Researcher: The target is the potassium transporter TrkA from Halobacteria, possibly just one domain of it. The site combines an acidic loop near the N-terminus with neighbouring strands, helices and loops. The binder is an antibody Fv, numbered sequentially along each chain.

Target: MIPLRAGRTDSSNETEEASHYILGGGQVGTAIAQQLLAAGQQVTIVDNSYESSDIPGFTGDPATIDVLVEAGVETASTVIVVTRSDRRNLLIAQLVQARFDVPRVIAFVHDPARVPLFAAAGHEPFCVTTAIAETFGETI

Starting binder: VH: DVQLQESGPSLVKPSQTLSLTCSVTGDSGTIYGPSWIRKFPGNRLEYMGYVEFSGKTNYNPSLKSRISITRDTSKNQYYLDLNSVTTEDTATYYCANRTHDYWGQGTLVTVSA VL: DIVLTQSPATLSVTPGNSVSLSCRASQSISDYLHWYQQKSHESPRLLIKYANQRVSGIPSRFRGRGRGTRFRLSINSVETEDFGMYFCQQSARRNYTFGGGTKLEIK

Modeller: All structures and changes in binding here are computed, not measured. Each round alters the best design so far, the parent, and substitutions carry forward only if they beat it.

Researcher: The first round combines heavy Y32D, heavy F53Y and light D31G. Heavy Y32 rests on target D101, heavy F53 grazes target R99, and light D31 forms a salt bridge with target R104. Is my colleague right that the variant binds more poorly?

Modeller: Yes, far more poorly, by prediction, and it has no reliable pose. Removing the salt bridge and putting an acid near target D101 could both hurt.

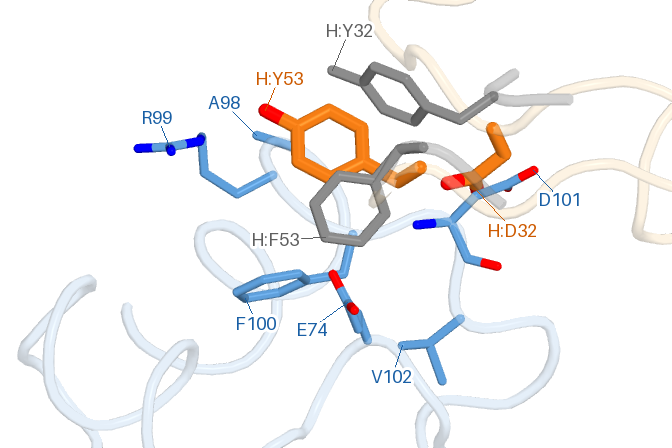
Heavy Y32D and F53Y overlaid on the parent's pose near target R99 and D101, with old side chains gray, new ones orange and target residues blue. Each close-up shows one of several predicted models, with close polar atoms joined by dashes; a bond that most other predictions lack is treated as absent in the text.

Researcher: Next come light Y32F and R94Y. Light Y32 lies against target A18 and H20 and hydrogen-bonds to H20 and T78. Light R94 pairs with target E16 through both charge and backbone, and bonds to the T75 backbone. Does the binder become less sticky?

Modeller: Yes, much less in the prediction, with no dependable placement. Phenylalanine lacks the hydroxyl and tyrosine lacks arginine's charge, so either loss may matter.

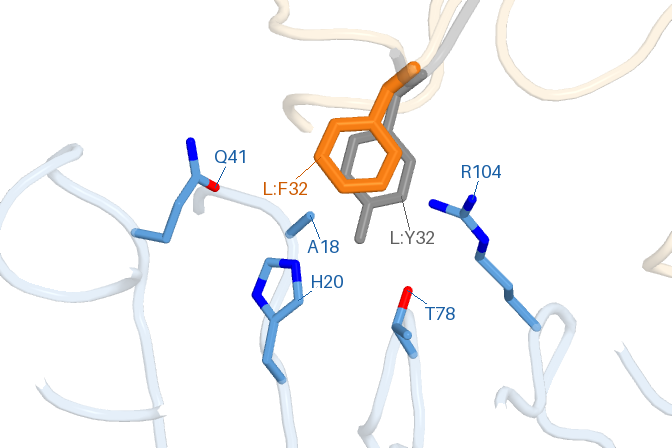
Light Y32F overlaid on the parent's pose near target H20 and T78.

Researcher: Heavy T30 brushes target Q97, while heavy R98 lies against target D101 and P103 and bonds to the D101 backbone. What is the impact of heavy T30R with R98I?

Modeller: Strongly negative, most likely, and the predicted pose is uncertain. Isoleucine's side chain cannot donate hydrogen bonds, which may contribute.

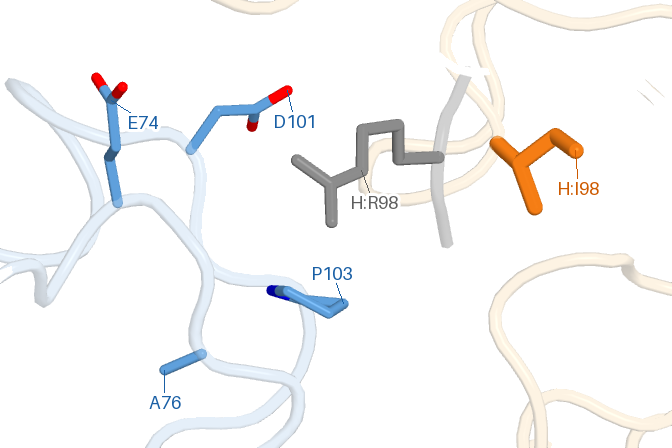
Heavy R98I near target D101 and P103.

Researcher: Would heavy T99L with light Y32L be a gain or a loss? Heavy T99 just reaches target P103, and light Y32 bonds to target H20 and T78.

Modeller: A large predicted loss, without a settled pose. Leucine at light 32 offers neither ring nor hydroxyl, though the heavy substitution may share the blame.

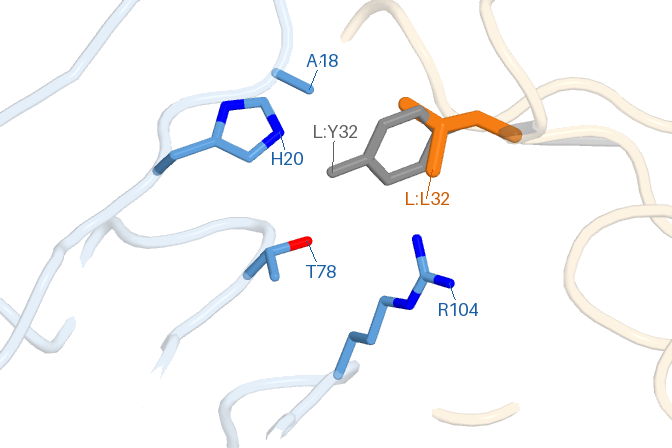
Light Y32L overlaid on the parent's pose near target H20 and T78.

Researcher: Evaluate heavy N58H with R98N. Heavy N58 has no lasting contact, and heavy R98 meets target D101 and P103.

Modeller: Predicted affinity decreases sharply, and no pose is trustworthy. Asparagine is polar but short and neutral, so heavy 98 may need arginine's reach or charge.

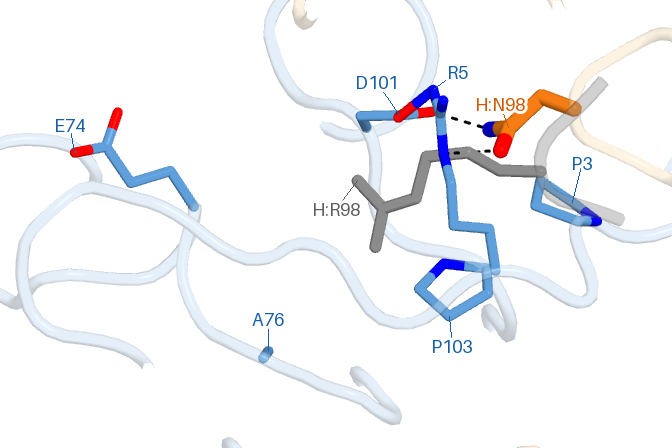
Heavy R98N near target D101 and P103.

Researcher: Heavy S54 skims target E74, and light Y50 leans on target R104. Does binding rise after heavy S54H and light Y50D?

Modeller: No, predicted binding falls steeply, leaving the placement unresolved. An acid might seem to suit target R104, but a broad ring may serve it better. Histidine could also crowd target E74.

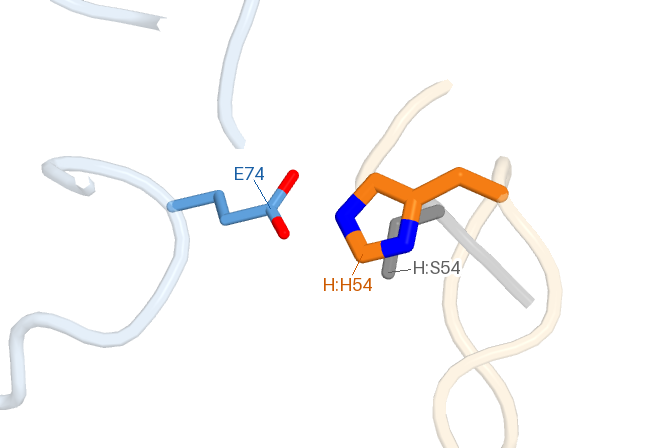
Heavy S54H overlaid on the parent's pose beside target E74.

Researcher: Now heavy T30Y, light D31L and light Y50H. Heavy T30 brushes target Q97, and both light residues engage target R104. My colleague expects poorer binding. Do you agree?

Modeller: Yes, the prediction is far poorer, with no credible pose. Target R104 would lose its charge partner and face a smaller ring, a plausible cause.

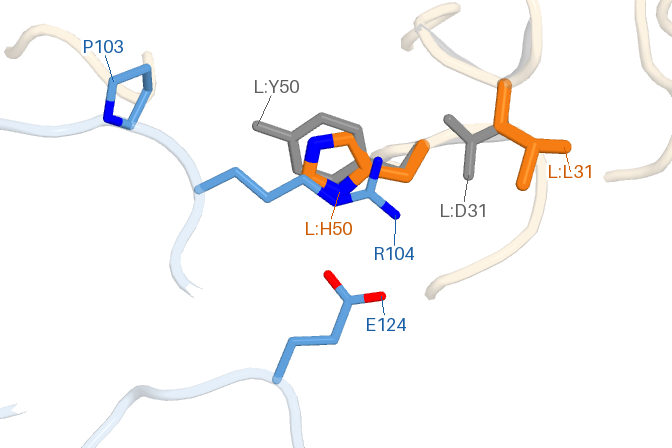
Light Y50H and D31L overlaid on the parent's pose around target R104 and E124.

Researcher: With heavy T30R and light Y32D, is the binder less sticky? These replace the slight contact with target Q97 and the tyrosine bonded to target H20 and T78.

Modeller: Yes, it is predicted to be much less sticky, and its position is unclear. Aspartate is probably too short to replace the tyrosine, although heavy T30R is not cleared.

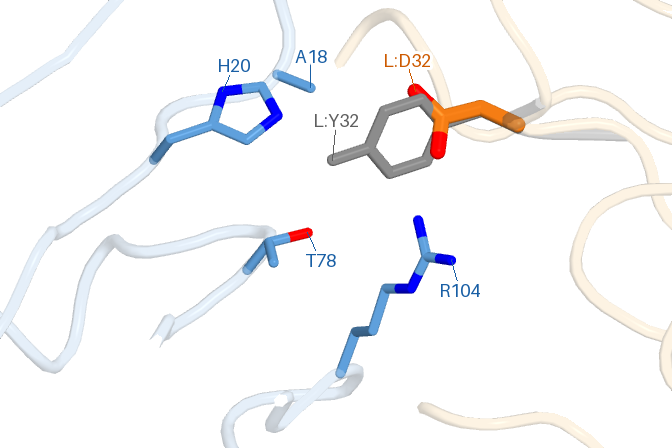
Light Y32D overlaid on the parent's pose near target H20 and T78.

Researcher: Heavy K56 rests against target D10, and light S91 grazes target A18. How would you describe the impact of heavy K56S with light S91N?

Modeller: Very negative in the prediction, with no firm pose. The contacts explain little, though losing a positive charge near an acid may count.

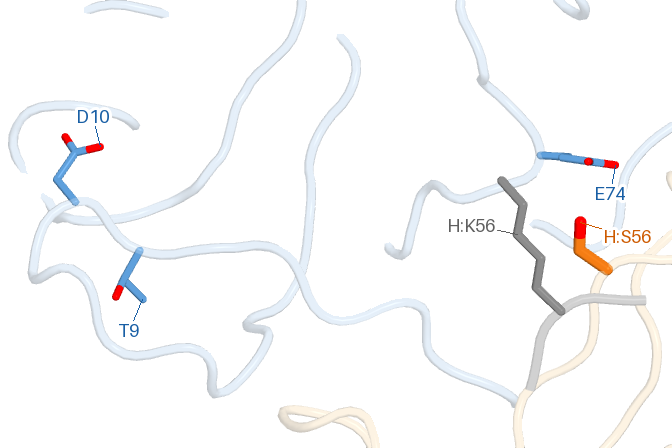
Heavy K56S near target D10 and E74.

Researcher: Are heavy F53Y, light Y32Q and light Y50P a gain or a loss? The old residues touch target R99 faintly, target H20 and T78, and target R104, respectively.

Modeller: A large computed loss, without a reliable placement. Both light tyrosines disappear and proline may distort its loop, so this says little about heavy F53Y.

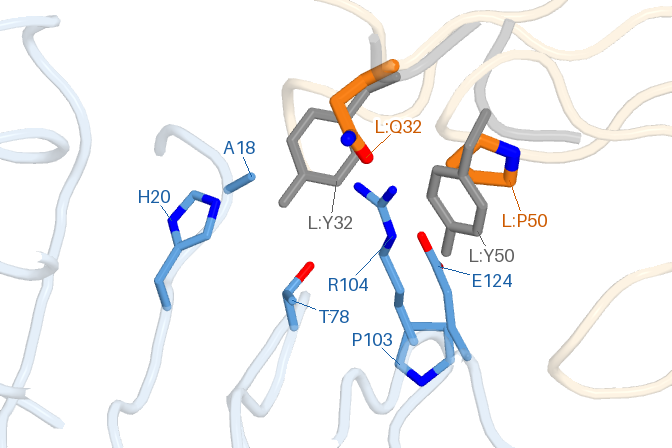
Light Y32Q and Y50P overlaid on the parent's pose near target H20, T78 and R104.

Researcher: Evaluate light Y50K with Q53H. Light Y50 leans on target R104, and light Q53 hydrogen-bonds to target E124.

Modeller: Predicted affinity drops greatly and the pose is doubtful. Lysine may repel target R104, and histidine may miss the bond to E124. The starting design remains the parent.

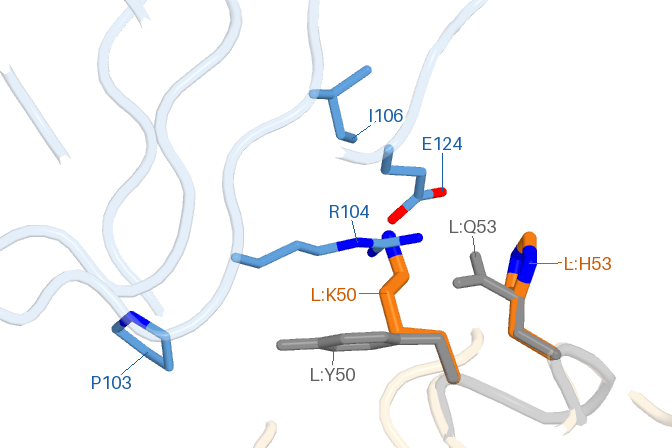
Light Q53H and Y50K overlaid on the parent's pose near target R104 and E124.

Researcher: Heavy E52 sits close to the like charge of target E74, and heavy F53 grazes target R99. Does binding rise after heavy E52Y and F53Y?

Modeller: Yes, predicted binding rises greatly, and this becomes the parent. The pose shifts. Heavy Y52 lies against target E74 and T75. Heavy Y53 contacts target V69, R99 and F100, hydrogen-bonding to R99 and, through its backbone, to E74. Heavy S54 and R98 also gain bonds to target E74. Relieving repulsion while adding aromatic surface probably helps, but neither substitution is isolated.

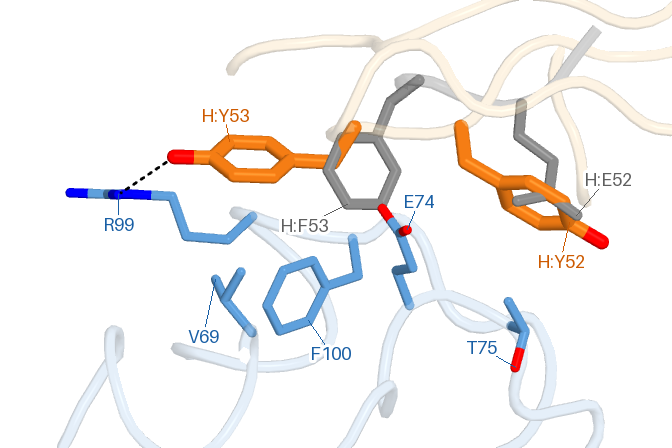
Heavy F53Y and E52Y near target V69, E74, T75, R99 and F100.

Researcher: In this parent, heavy Y32 rests on target R99 and heavy S54 hydrogen-bonds to target E74. Is my colleague right that heavy Y32P with S54N binds more poorly?

Modeller: Yes, the prediction is poorer, so the parent stays. Heavy P32 meets target D101, and heavy N54 keeps the bonds to target E74. As the pose shifts, however, heavy R98 loses contact with target D101 and its bond to the F100 backbone, which may explain the decline.

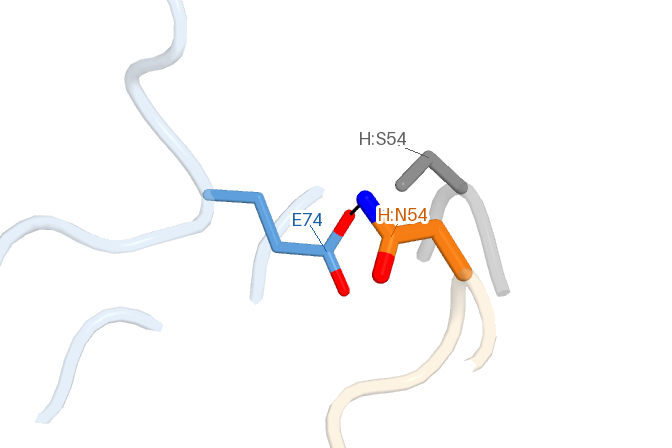
Heavy S54N beside target E74.

Researcher: Consider heavy Y32S, light A92R and light R93L. Heavy Y32 rests on target R99, light A92 pairs backbones with target A18, and light R93 lies along target E16 and E17. Does the binder become less sticky?

Modeller: No, it is predicted to be stickier, and becomes the parent. Light R92 keeps the backbone pairing, forms a salt bridge with target E17 and bonds to the G40 backbone. Light L93 rests on target E17, and heavy S32 on target D101. In the shifted pose, heavy R98 gains a bond to the target D101 backbone, while heavy Y53 loses its bond to target E74 and contact with F100. Arginine may be better placed at light 92 than at 93, though the substitutions share the credit.

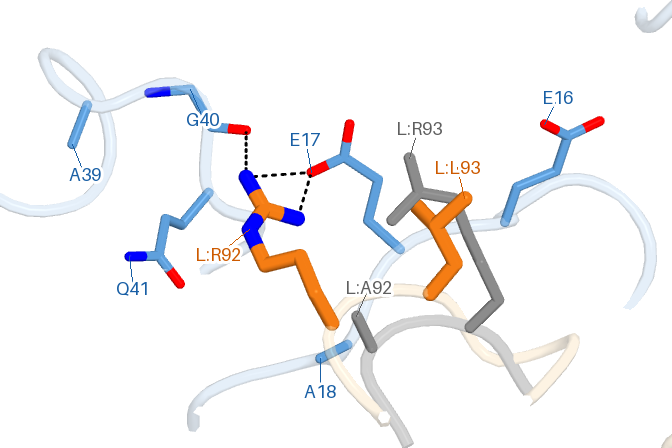
Light A92R and R93L near target E16, E17, A18 and G40.

Researcher: What is the impact of heavy K56R, light Y32N and light R92A? Heavy K56 now skims target E74 and T75, light Y32 bonds to target H20 and T78, and light R92 engages target E17, A18 and G40.

Modeller: Negative, by prediction. The pose moves and heavy R56 settles against target T75, but light N32 has no stable contact and light A92 keeps only the backbone pairing. The lost side-chain bonds probably outweigh the added contact.

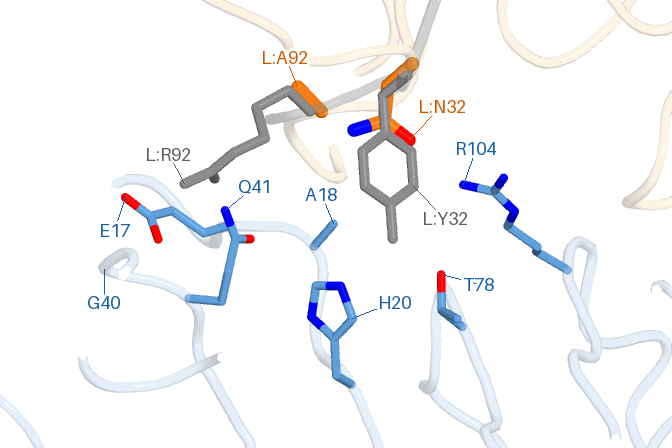
Light R92A and Y32N near target E17, H20, G40 and T78.

Researcher: Would light Y50L with L93K be a gain or a loss? Light Y50 leans on target R104, and light L93 on target E17.

Modeller: A predicted loss. Light L50 still meets target R104, but light K93 only brushes target E16. The pose shifts, and heavy R98 loses its hold on target D101 and P103. A positive charge near the acidic loop is apparently not enough by itself.

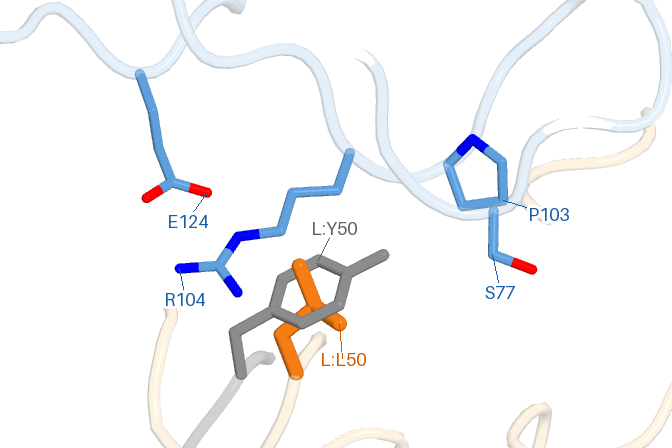
Light Y50L near target R104 and E124.

Researcher: Does binding rise after heavy I31L, S54G and R98G? Heavy I31 has no lasting contact and heavy S54 bonds to target E74. Heavy R98 bonds to the backbone of target E74, A76 and D101 and rests on P103.

Modeller: No, predicted binding falls sharply. In a shifted pose, heavy L31 reaches target R99, but heavy G54 and G98 keep only backbone bonds, to target E74 and D101 respectively. Losing their side-chain bonds is the likely cost.

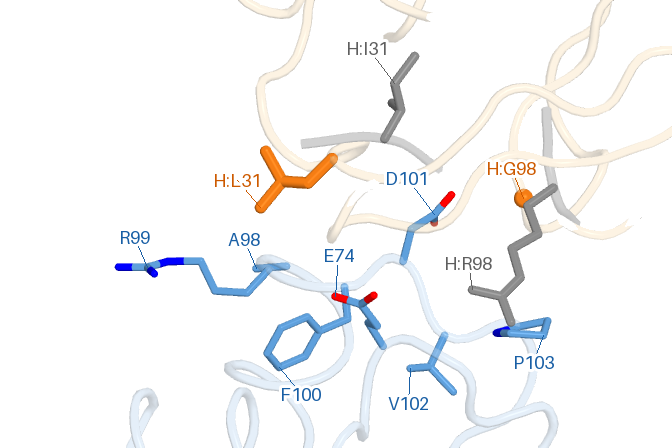
Heavy R98G and I31L near target E74, R99, D101 and P103.

Researcher: Which design is best overall?

Modeller: The one carrying heavy Y32S, E52Y and F53Y with light A92R and R93L. It is predicted to bind far better than the start, with a confidently modelled interface.

Final binder: VH: DVQLQESGPSLVKPSQTLSLTCSVTGDSGTISGPSWIRKFPGNRLEYMGYVYYSGKTNYNPSLKSRISITRDTSKNQYYLDLNSVTTEDTATYYCANRTHDYWGQGTLVTVSA VL: DIVLTQSPATLSVTPGNSVSLSCRASQSISDYLHWYQQKSHESPRLLIKYANQRVSGIPSRFRGRGRGTRFRLSINSVETEDFGMYFCQQSRLRNYTFGGGTKLEIK

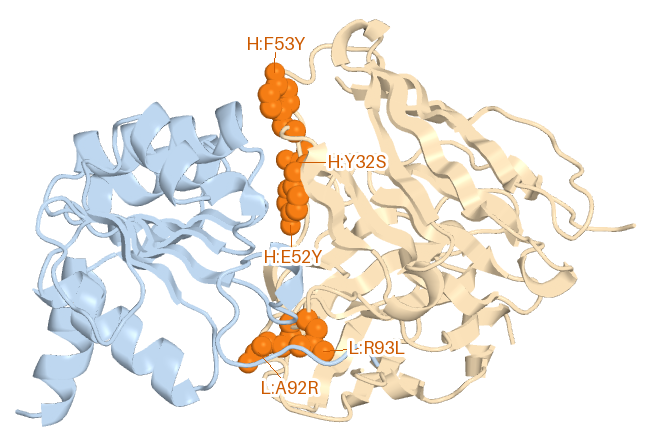
The final complex, with the target pale blue, the binder pale orange and side chains that differ from the start as orange spheres.

Researcher: What does this target want from a binder?

Modeller: The predictions favor arginines where they reach partners: heavy 98 at the backbone of target E74, A76 and D101, and light 92 and 94 along the target's E16 to A18 loop. Around target E74, they favor tyrosines at heavy 52 and 53 and a small hydrogen-bonding residue at heavy 54. They also favor keeping light Y32 for target H20 and T78, light D31 and Y50 for target R104, and light Q53 for target E124.

They disfavor an acid facing target E74, and every variant replacing heavy R98, light Y32 or light Y50 fares worse. Since substitutions always come in groups, each preference for a single position remains an inference.